An antibody Fv against a Rhodanobacter DUF2188 protein

The starting design was an antibody Fv that sat along a helix of a DUF2188 domain-containing protein from an unclassified Rhodanobacter. All structures and effects on binding were computed, not measured.

Target: MSVVFTIKEESNGLWGVYRDCELLIKQLTAAAAIKDGRELARLIHGQSGEAVTVALETPYSSILLARYAKPAPMLKLVAA

Starting design: VH: QVQLQESGPGLVAPSQSLSITCTVSGFSLTSFDINWVRQPPGKGLEWLGMILVSRIKLYNSALKSRLSISKDNSKSQVFLKMNSLHTDDTARYYCARYEDYGLAYWGQGTTLTVSS VL: DIVLTQSPASLSASVGETVTITCRASGNGSTSLAWYQQKQGKSPQLLVYYTSNLADGVPSRFSGSGSGTQYSLKINSLQPEDFGSYYCQHSVDFTFTFGGGTKLEIK

The two are predicted to dock like this:
């Protein structure tokens, strides 16, 4: 199950960052929303260990900006 | 060689403000988030907040109105400021590096005593 | 806000015994529970992350487990260096919360 962060324009020139359907930050420039959205997504990935994606939403398309996923675990052999 | 070292005033009067500095070495503040944690004498650990690589700040909700975290990447320093101190703020204050799964590297901590 | 309740608050045990410390969360959905060890006069050290993963250098006599609201740290065959305080930590929704701690003392 993955979490989706969405960056989309709320009004002319002002953008918001959503986690799933919840608005987290508003009234940002597009660049700030992308930067902050990616950073918050990274933190949520670290807290949960679940995959997190960041998408830029326009009225007609959704653009993947980032994906945070846990690397495959490495088994460590412990000496008996 | 990852090191974090806290420095602060040691003793502060009630109602005054605290400023504690975390100086880091062996890594860049442009690559890692830094957390602040305190421990009152004989008591447990309390998370205060963190500053992300991009300078987003997150705070313990109970203390948010009194806390401010900032950093200077070029000096390898992170700053914790706390206003309106009271005796309950007496504690050892730590900075720690976040590893995206936990707090793996900690400073030695610095003691703050709030007393008249 | 999630409250973490550790039990017992203190525990006396002998070298060679096996002990279990529990951490109970007030809410569901925790996926990132960590355990920290703090020896007297020292800074905390990460032992376990994501419930059951041992941090680098942590002996295999430590193990973490749990799900939902109930989590445990088990220490098999206690050694003299294992005495100290243990804290669980939950992290969710941009927040980090420590449990109240468990003091493990030599009997």
């Amino acid at each position: 199950m993955s979490v989706v962060f969405t960056i989309k324009e709320e009004s002319n020139g002002l953008w918001g960052v959503y986690r799933d359907c919840e608005l987290l930050i508003k009234q940002l420039t597009a660049a700030a929303a992308i930067k902050d959205g990616r950073e918050l997504a990274r933190l949520i990935h670290g807290q949960s260990g679940e995959a997190v994606t960041v998408a830029l939403e326009t009225p007609y398309s959704s653009i993947l900006l980032a994906r945070y996923a846990k690397p495959a675990p490495m088994l460590k052999l412990v000496a008996a | 060689q990852v090191q974090l070292q806290e420095s602060g005033p040691g003793l502060v009067a009630p109602s005054q403000s605290l400023s504690i500095t975390c100086t880091v070495s062996g890594f860049s503040l442009t690559s890692f988030d830094i957390n602040w944690v305190r421990q009152p004498p004989g008591k447990g650990l309390e998370w205060l907040g963190m500053i992300l690589v991009s300078r987003i700040k997150l705070y313990n909700s109970a203390l948010k109105s009194r806390l401010s975290i900032s950093k200077d990447n070029s000096k390898s320093q992170v700053f914790l400021k706390m206003n309106s101190l009271h005796t309950d703020d007496t504690a050892r204050y730590y900075c720690a590096r976040y590893e995206d799964y936990g707090l793996a590297y900690w400073g030695q901590g610095t003691t703050l005593t709030v007393s008249s | 806000d999630i409250v973490l309740t550790q039990s017992p608050a203190s525990l006396s045990a002998s070298v060679g015994e096996t002990v279990t410390i529990t951490c109970r969360a007030s809410g569901n959905g925790s996926t990132s529970l960590a355990w920290y060890q703090q020896k007297q006069g020292k800074s905390p050290q990460l032992l376990v992350y994501y419930t059951s993963n041992l941090a680098d250098g942590v002996p295999s006599r430590f193990s973490g487990s749990g799900s939902g609201t109930q989590y445990s740290l088990k220490i098999n065959s206690l050694q003299p260096e294992d005495f100290g305080s243990y804290y669980c930590q939950h992290s969710v929704d941009f927040t980090f919360t420590f449990g109240g701690g468990t003091k493990l003392e030599i009997k």

Numbering is sequential along each chain. HC and LC mark the antibody's heavy and light chains, and unprefixed residues belong to the target.

HC CDR2 lay against Lys35, Asp36, Glu39 and Leu40, while HC Asp33 and HC Asp100 formed salt bridges with Arg42. Hydrophobic side chains from both chains surrounded Leu43. The light chain hydrogen-bonded to the helix end, Gly46 to Ser48, and LC Asp93 paired with Arg19. Each variant was built on and compared with the best design so far, the reference.

1. With leucine in place of HC Tyr101, aspartate in place of LC Ser32 and tyrosine in place of LC Asp93, predicted engagement waned sharply. No reliable binding mode emerged. The Arg19 salt bridge was no longer possible, and aspartate probably suited the Gln47 backbone less well than the hydrogen-bonding serine had.

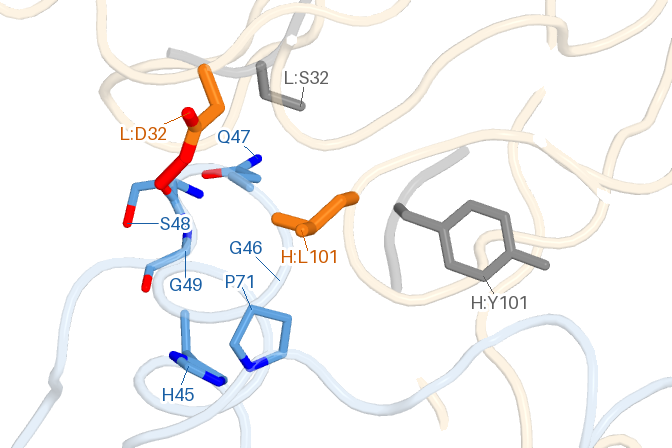
Aspartate at LC 32 and leucine at HC 101 near Gly46 to Ser48, with old side chains gray, new ones orange and target residues blue. These views use one predicted model apiece and draw its polar contacts as dashes; the description keeps to bonds found in a majority of the models.

2. Introducing lysine in place of HC Asp100, threonine in place of LC Ser91, asparagine in place of LC Asp93 and valine in place of LC Phe94 greatly decreased predicted affinity. The complex was unresolved. Lysine might repel Arg42, and valine seemed too short to reach across Leu24, Leu40, Leu43 and Ile44 as phenylalanine had.

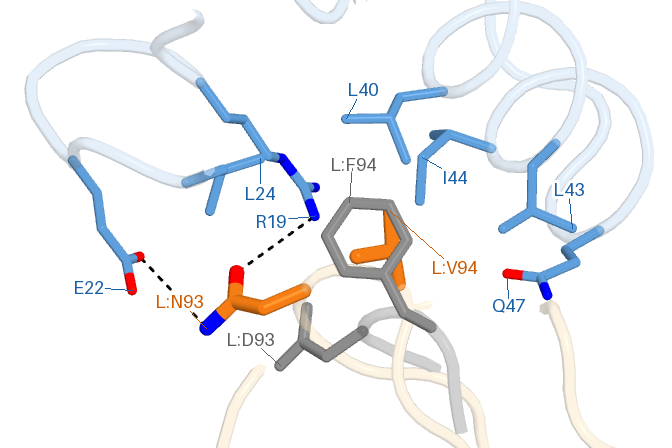
Valine at LC 94 and asparagine at LC 93 beside Arg19, Leu24 and Ile44.

3. For phenylalanine in place of HC Ile56, proline in place of HC Asp100, asparagine in place of LC Tyr50 and serine in place of LC Phe96, the prediction was weaker binding. The phenylalanine additionally reached Ile25, but proline traded the Arg42 salt bridge for contact with Ala72. Both new LC residues disengaged, and CDR3 backbone bonds to Gln47 were lost.

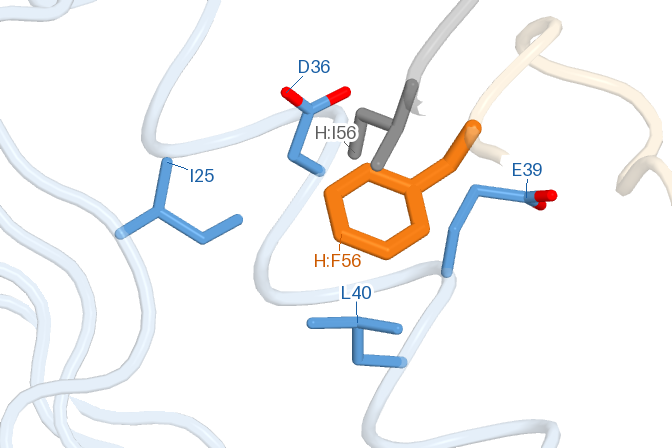
Phenylalanine at HC 56 beside Ile25, Asp36 and Leu40.

4. Modelled engagement fell steeply with arginine in place of HC Tyr98, isoleucine in place of LC Ser91, tyrosine in place of LC Asp93 and tryptophan in place of LC Thr95. The Fv could not be placed reliably. Arginine was an unlikely partner for Leu43, and the bulkier LC residues may have crowded Gln47.

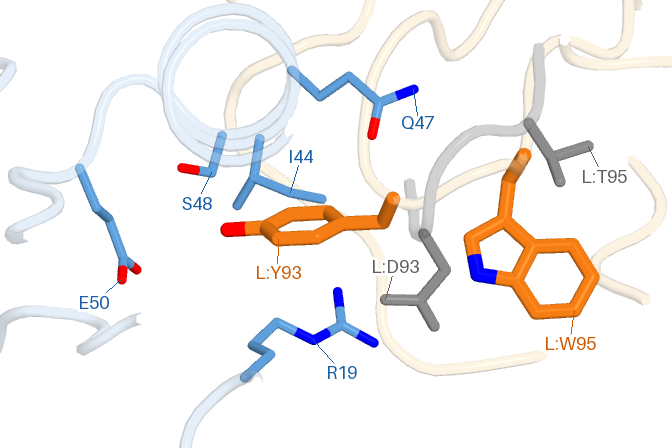
Tyrosine at LC 93 and tryptophan at LC 95 near Arg19 and Gln47, overlaid on the reference pose.

5. Putting phenylalanine in place of HC Tyr98, lysine in place of HC Asp100, alanine in place of LC Ser32 and leucine in place of LC Phe96 lowered predicted affinity. HC 98 and LC 96 both left Leu43 for Gln47. The Arg42 bridge from HC 100 went, as did the serine's hydrogen bond to Gln47.

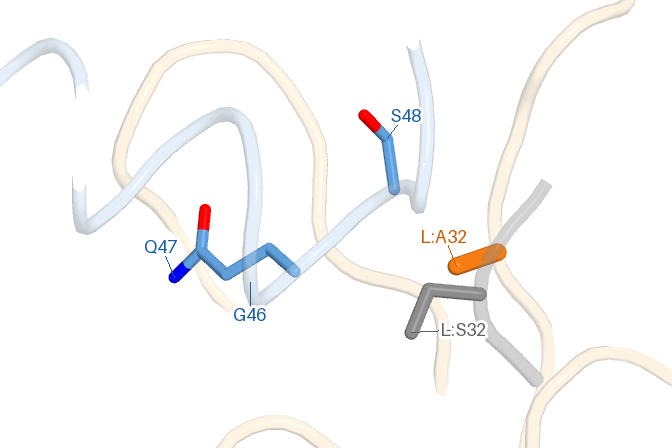
Alanine at LC 32 beside Gln47 and Ser48.

6. With phenylalanine in place of HC Leu52, aspartate in place of HC Tyr98 and serine in place of HC Asp100, computed binding deteriorated badly. The pose was uncertain. Plausibly, a carboxylate made a poor neighbour for Leu43, and serine could not supply the charge that had paired with Arg42.

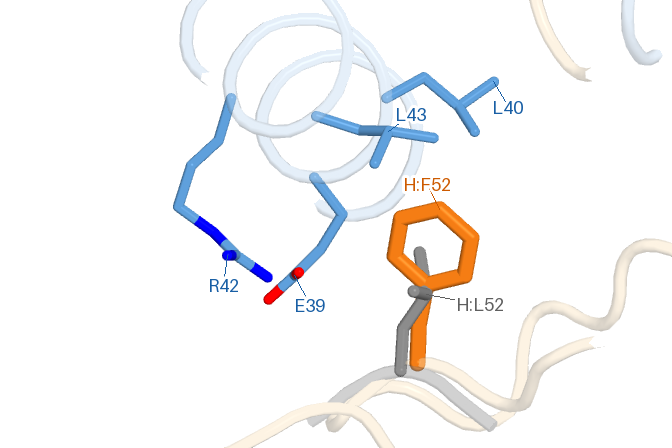
Phenylalanine at HC 52 beside Glu39 and Leu43.

7. The variant with asparagine in place of HC Ser54, phenylalanine in place of HC Asp100, threonine in place of LC Ser32 and aspartate in place of LC Ser91 was predicted to engage far more weakly. No dependable complex emerged. It lacked an acid for Arg42 and may have buried one against Gln47.

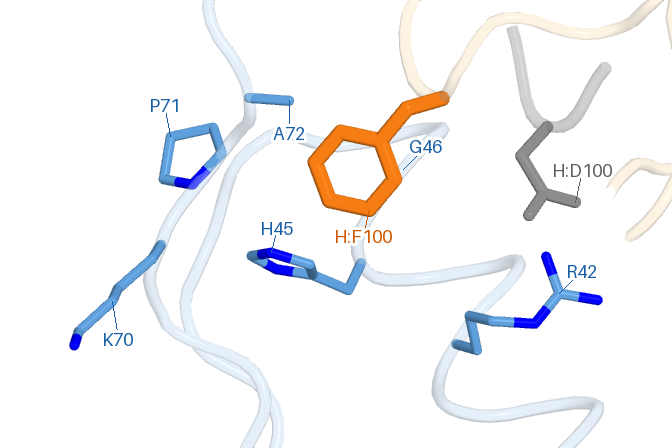
Phenylalanine at HC 100 near Arg42, His45 and Lys70.

8. Introducing valine in place of HC Met50, threonine in place of HC Tyr98 and threonine in place of LC Ser91 cut predicted affinity substantially. The LC threonine gained a hydrogen bond to the Gln47 backbone. Both shortened HC side chains lost Leu43, however, and HC Asp100 lost its salt bridge, which together probably outweighed that gain.

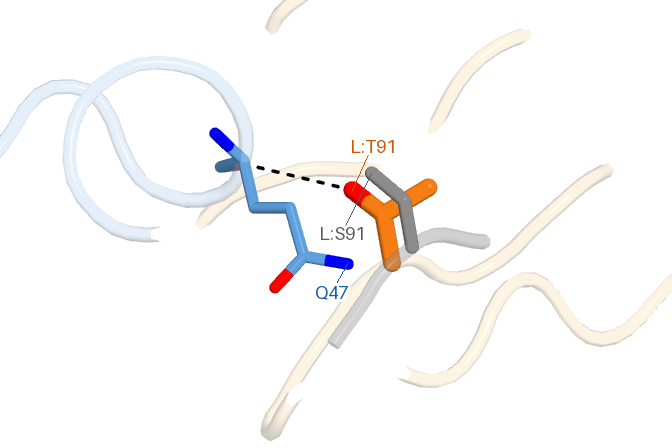
Threonine at LC 91 beside Gln47.

9. For glutamate in place of HC Asp100, lysine in place of HC Tyr101 and tyrosine in place of LC Phe94, modelled binding worsened. Glutamate kept the charge yet missed Arg42, suggesting that length mattered too. Tyrosine retained Leu40 and Ile44 but lost Leu24 and Leu43, perhaps because its hydroxyl sat poorly in that nonpolar patch.

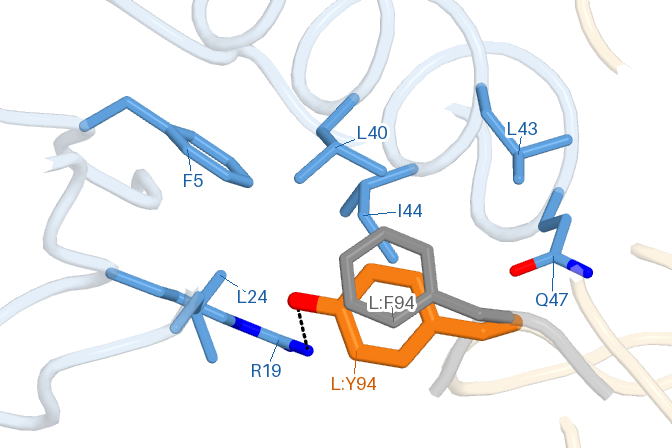
Tyrosine at LC 94 among Leu24, Leu40, Leu43 and Ile44.

10. With proline in place of HC Val53, arginine in place of HC Ser54 and threonine in place of HC Lys57, predicted engagement intensified. Arginine formed a salt bridge with Asp36, despite nearby Lys35, and its backbone hydrogen-bonded to Glu39. Proline rested against Glu39, while threonine made no lasting contact. Better complementarity to these acids probably offset LC Phe96 leaving Leu43. This variant became the reference.

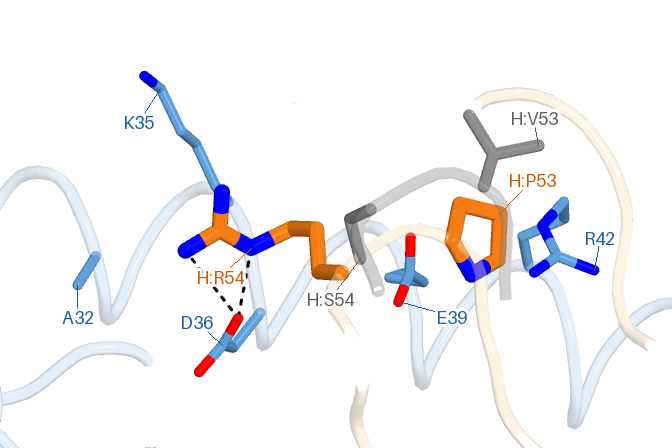
Arginine at HC 54 and proline at HC 53 beside Lys35, Asp36 and Glu39.

11. Placing tryptophan in place of HC Leu52, methionine in place of HC Tyr98 and lysine in place of HC Tyr101 sharply reduced predicted affinity. No trustworthy pose remained. Leucine had fitted against Glu39 and Leu43, where an indole might not, and methionine could not reproduce the tyrosine's hydrogen bond to Gly46.

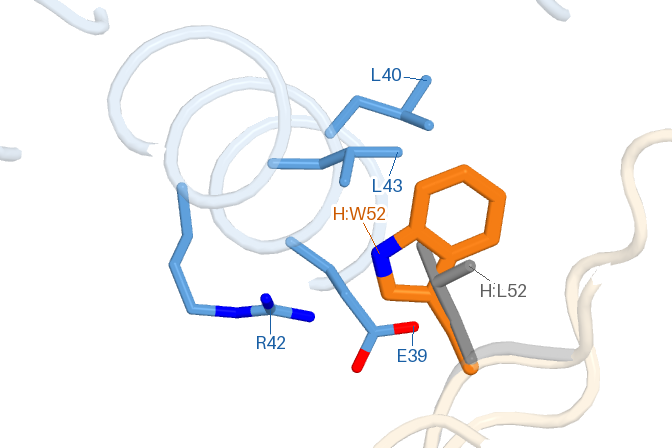
Tryptophan at HC 52 near Glu39 and Leu43, overlaid on the reference pose.

12. With glutamine in place of HC Arg54, asparagine in place of HC Tyr101 and asparagine in place of LC Tyr50, computed binding deteriorated markedly. Glutamine kept the backbone bond to Glu39 but lost the Asp36 bridge. The LC asparagine, presumably too short, reached neither Gly46 nor Gly49.

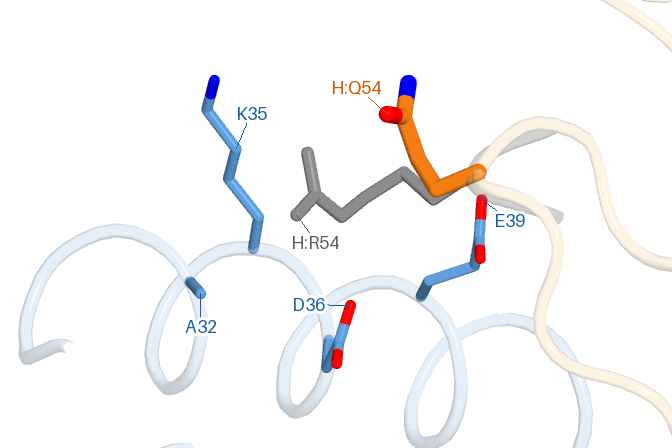
Glutamine at HC 54 beside Asp36 and Glu39.

13. Predicted engagement strengthened with isoleucine in place of LC Gly29, aspartate in place of LC Thr31, glycine in place of LC Ser91 and glutamine in place of LC Val92. Their own contacts hardly explained it, since none did more than graze the target. LC Phe96 now met Leu43 and Gln47, possibly using room freed by the glycine. These edits were carried forward.

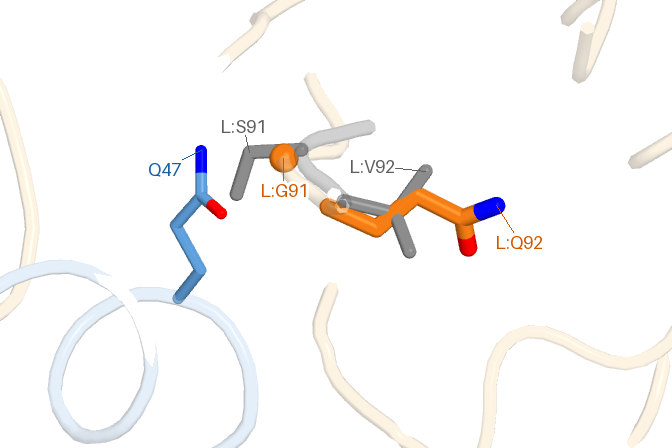
Glycine at LC 91 and glutamine at LC 92 beside Gln47.

14. Introducing phenylalanine in place of HC Tyr98, glycine in place of HC Ala104, glycine in place of LC Ser32 and asparagine in place of LC Asp93 increased predicted affinity. Phenylalanine covered Leu43 and Gly46, although LC Phe96 left Leu43. LC Gly32 bonded backbone to backbone with Ser48, and LC Ser30 gained Ser48 and Glu50, suggesting a closer CDR1 approach. Asparagine still hydrogen-bonded to Arg19, so the salt bridge appeared dispensable. This became the reference.

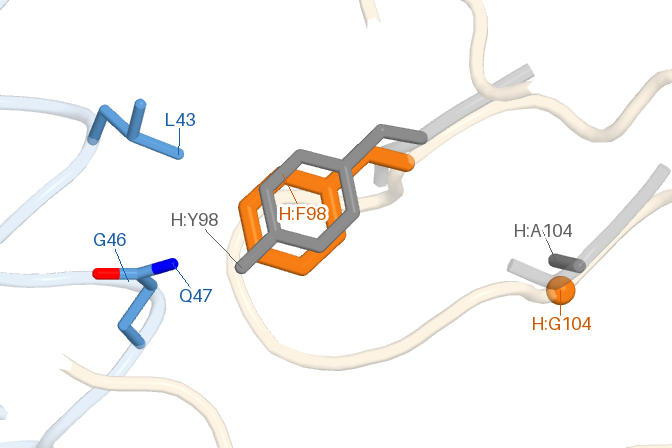
Phenylalanine at HC 98 and glycine at HC 104, shown with Leu43, Gly46 and Gln47.

15. For lysine in place of HC Leu52, tyrosine in place of LC Ser30, leucine in place of LC Tyr50 and threonine in place of LC Asn93, the prediction was far weaker binding. The pose was undetermined. Leucine lacked the hydroxyl that had bonded to the His45 and Gly46 backbone, and threonine may have fallen short of Arg19.

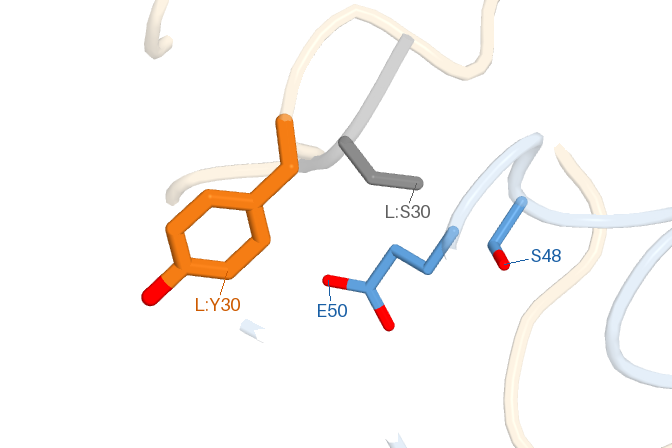
Tyrosine at LC 30 near Ser48 and Glu50, overlaid on the reference pose.

16. Modelled engagement dropped steeply with glycine in place of LC Ser30, leucine in place of LC Gly91 and proline in place of LC Thr95. No credible complex formed. Glycine removed the hydroxyl facing Ser48, leucine probably crowded Gln47, and proline lacks the amide hydrogen that LC 95 likely donated to Gln47.

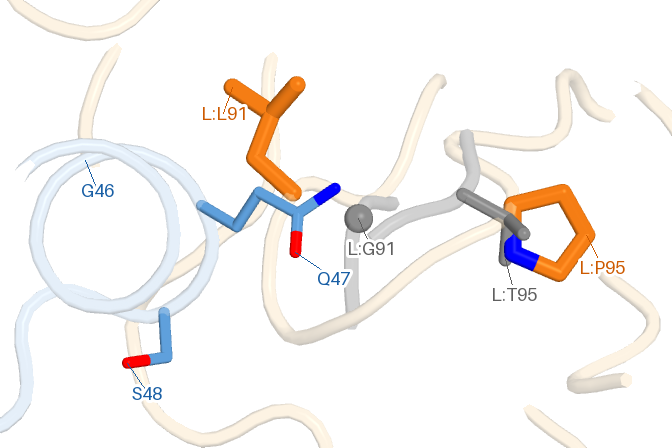
Leucine at LC 91 and proline at LC 95 near Gln47, overlaid on the reference pose.

17. Putting serine in place of HC Asp33, isoleucine in place of HC Leu52 and glutamine in place of LC Asn93 greatly lowered predicted affinity. Placement was again unreliable. Serine gave up a salt bridge to Arg42, and the conservative edits may have disturbed the fit at Leu43 and Arg19.

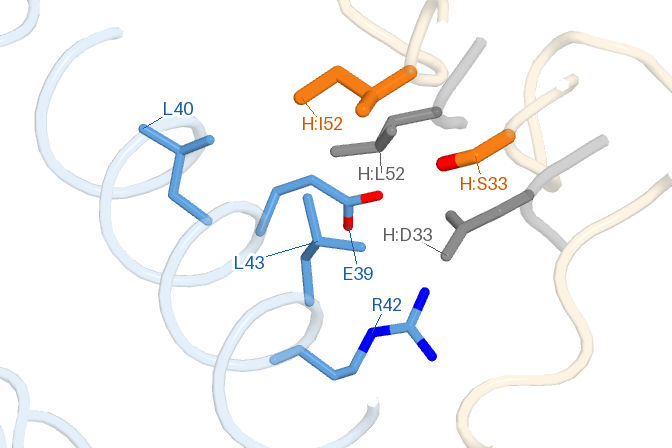
Isoleucine at HC 52 and serine at HC 33 beside Glu39, Arg42 and Leu43.

The best design was variant 14, which also carried the edits of variants 10 and 13. It was predicted to bind far better than the start, with a confidently modelled interface in which LC Asp31 also formed a salt bridge with Lys70.

Final design: VH: QVQLQESGPGLVAPSQSLSITCTVSGFSLTSFDINWVRQPPGKGLEWLGMILPRRITLYNSALKSRLSISKDNSKSQVFLKMNSLHTDDTARYYCARFEDYGLGYWGQGTTLTVSS VL: DIVLTQSPASLSASVGETVTITCRASGNISDGLAWYQQKQGKSPQLLVYYTSNLADGVPSRFSGSGSGTQYSLKINSLQPEDFGSYYCQHGQNFTFTFGGGTKLEIK

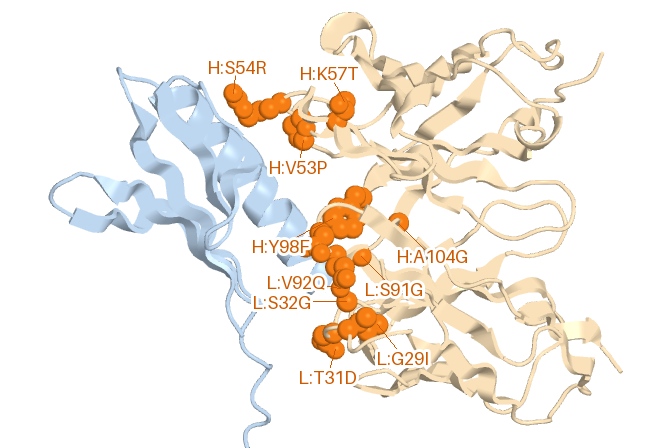
The final complex, with the target pale blue, the Fv pale orange and side chains differing from the start as orange spheres.

Because edits always came in groups, individual preferences remained inferences. The predictions favored charge complementarity along the helix, with arginine at HC 54 for Asp36 and aspartates at HC 33 and HC 100 for Arg42. They favored nonpolar cover around Leu43 from HC Met50, HC Leu52, an aromatic ring at HC 98 and LC Phe94, which also reached Phe5, Leu24, Leu40 and Ile44.

At the helix end, the models preferred close approach and hydrogen bonding: glycines at LC 32 and LC 91, serine at LC 30, tyrosine at LC 50, and the backbone of LC 93 to 95 against Gln47, with asparagine at LC 93 facing Arg19. They argued against bulk beside Gln47, charged or shortened side chains against Leu43, and replacing HC Leu52 or HC Asp100, even conservatively.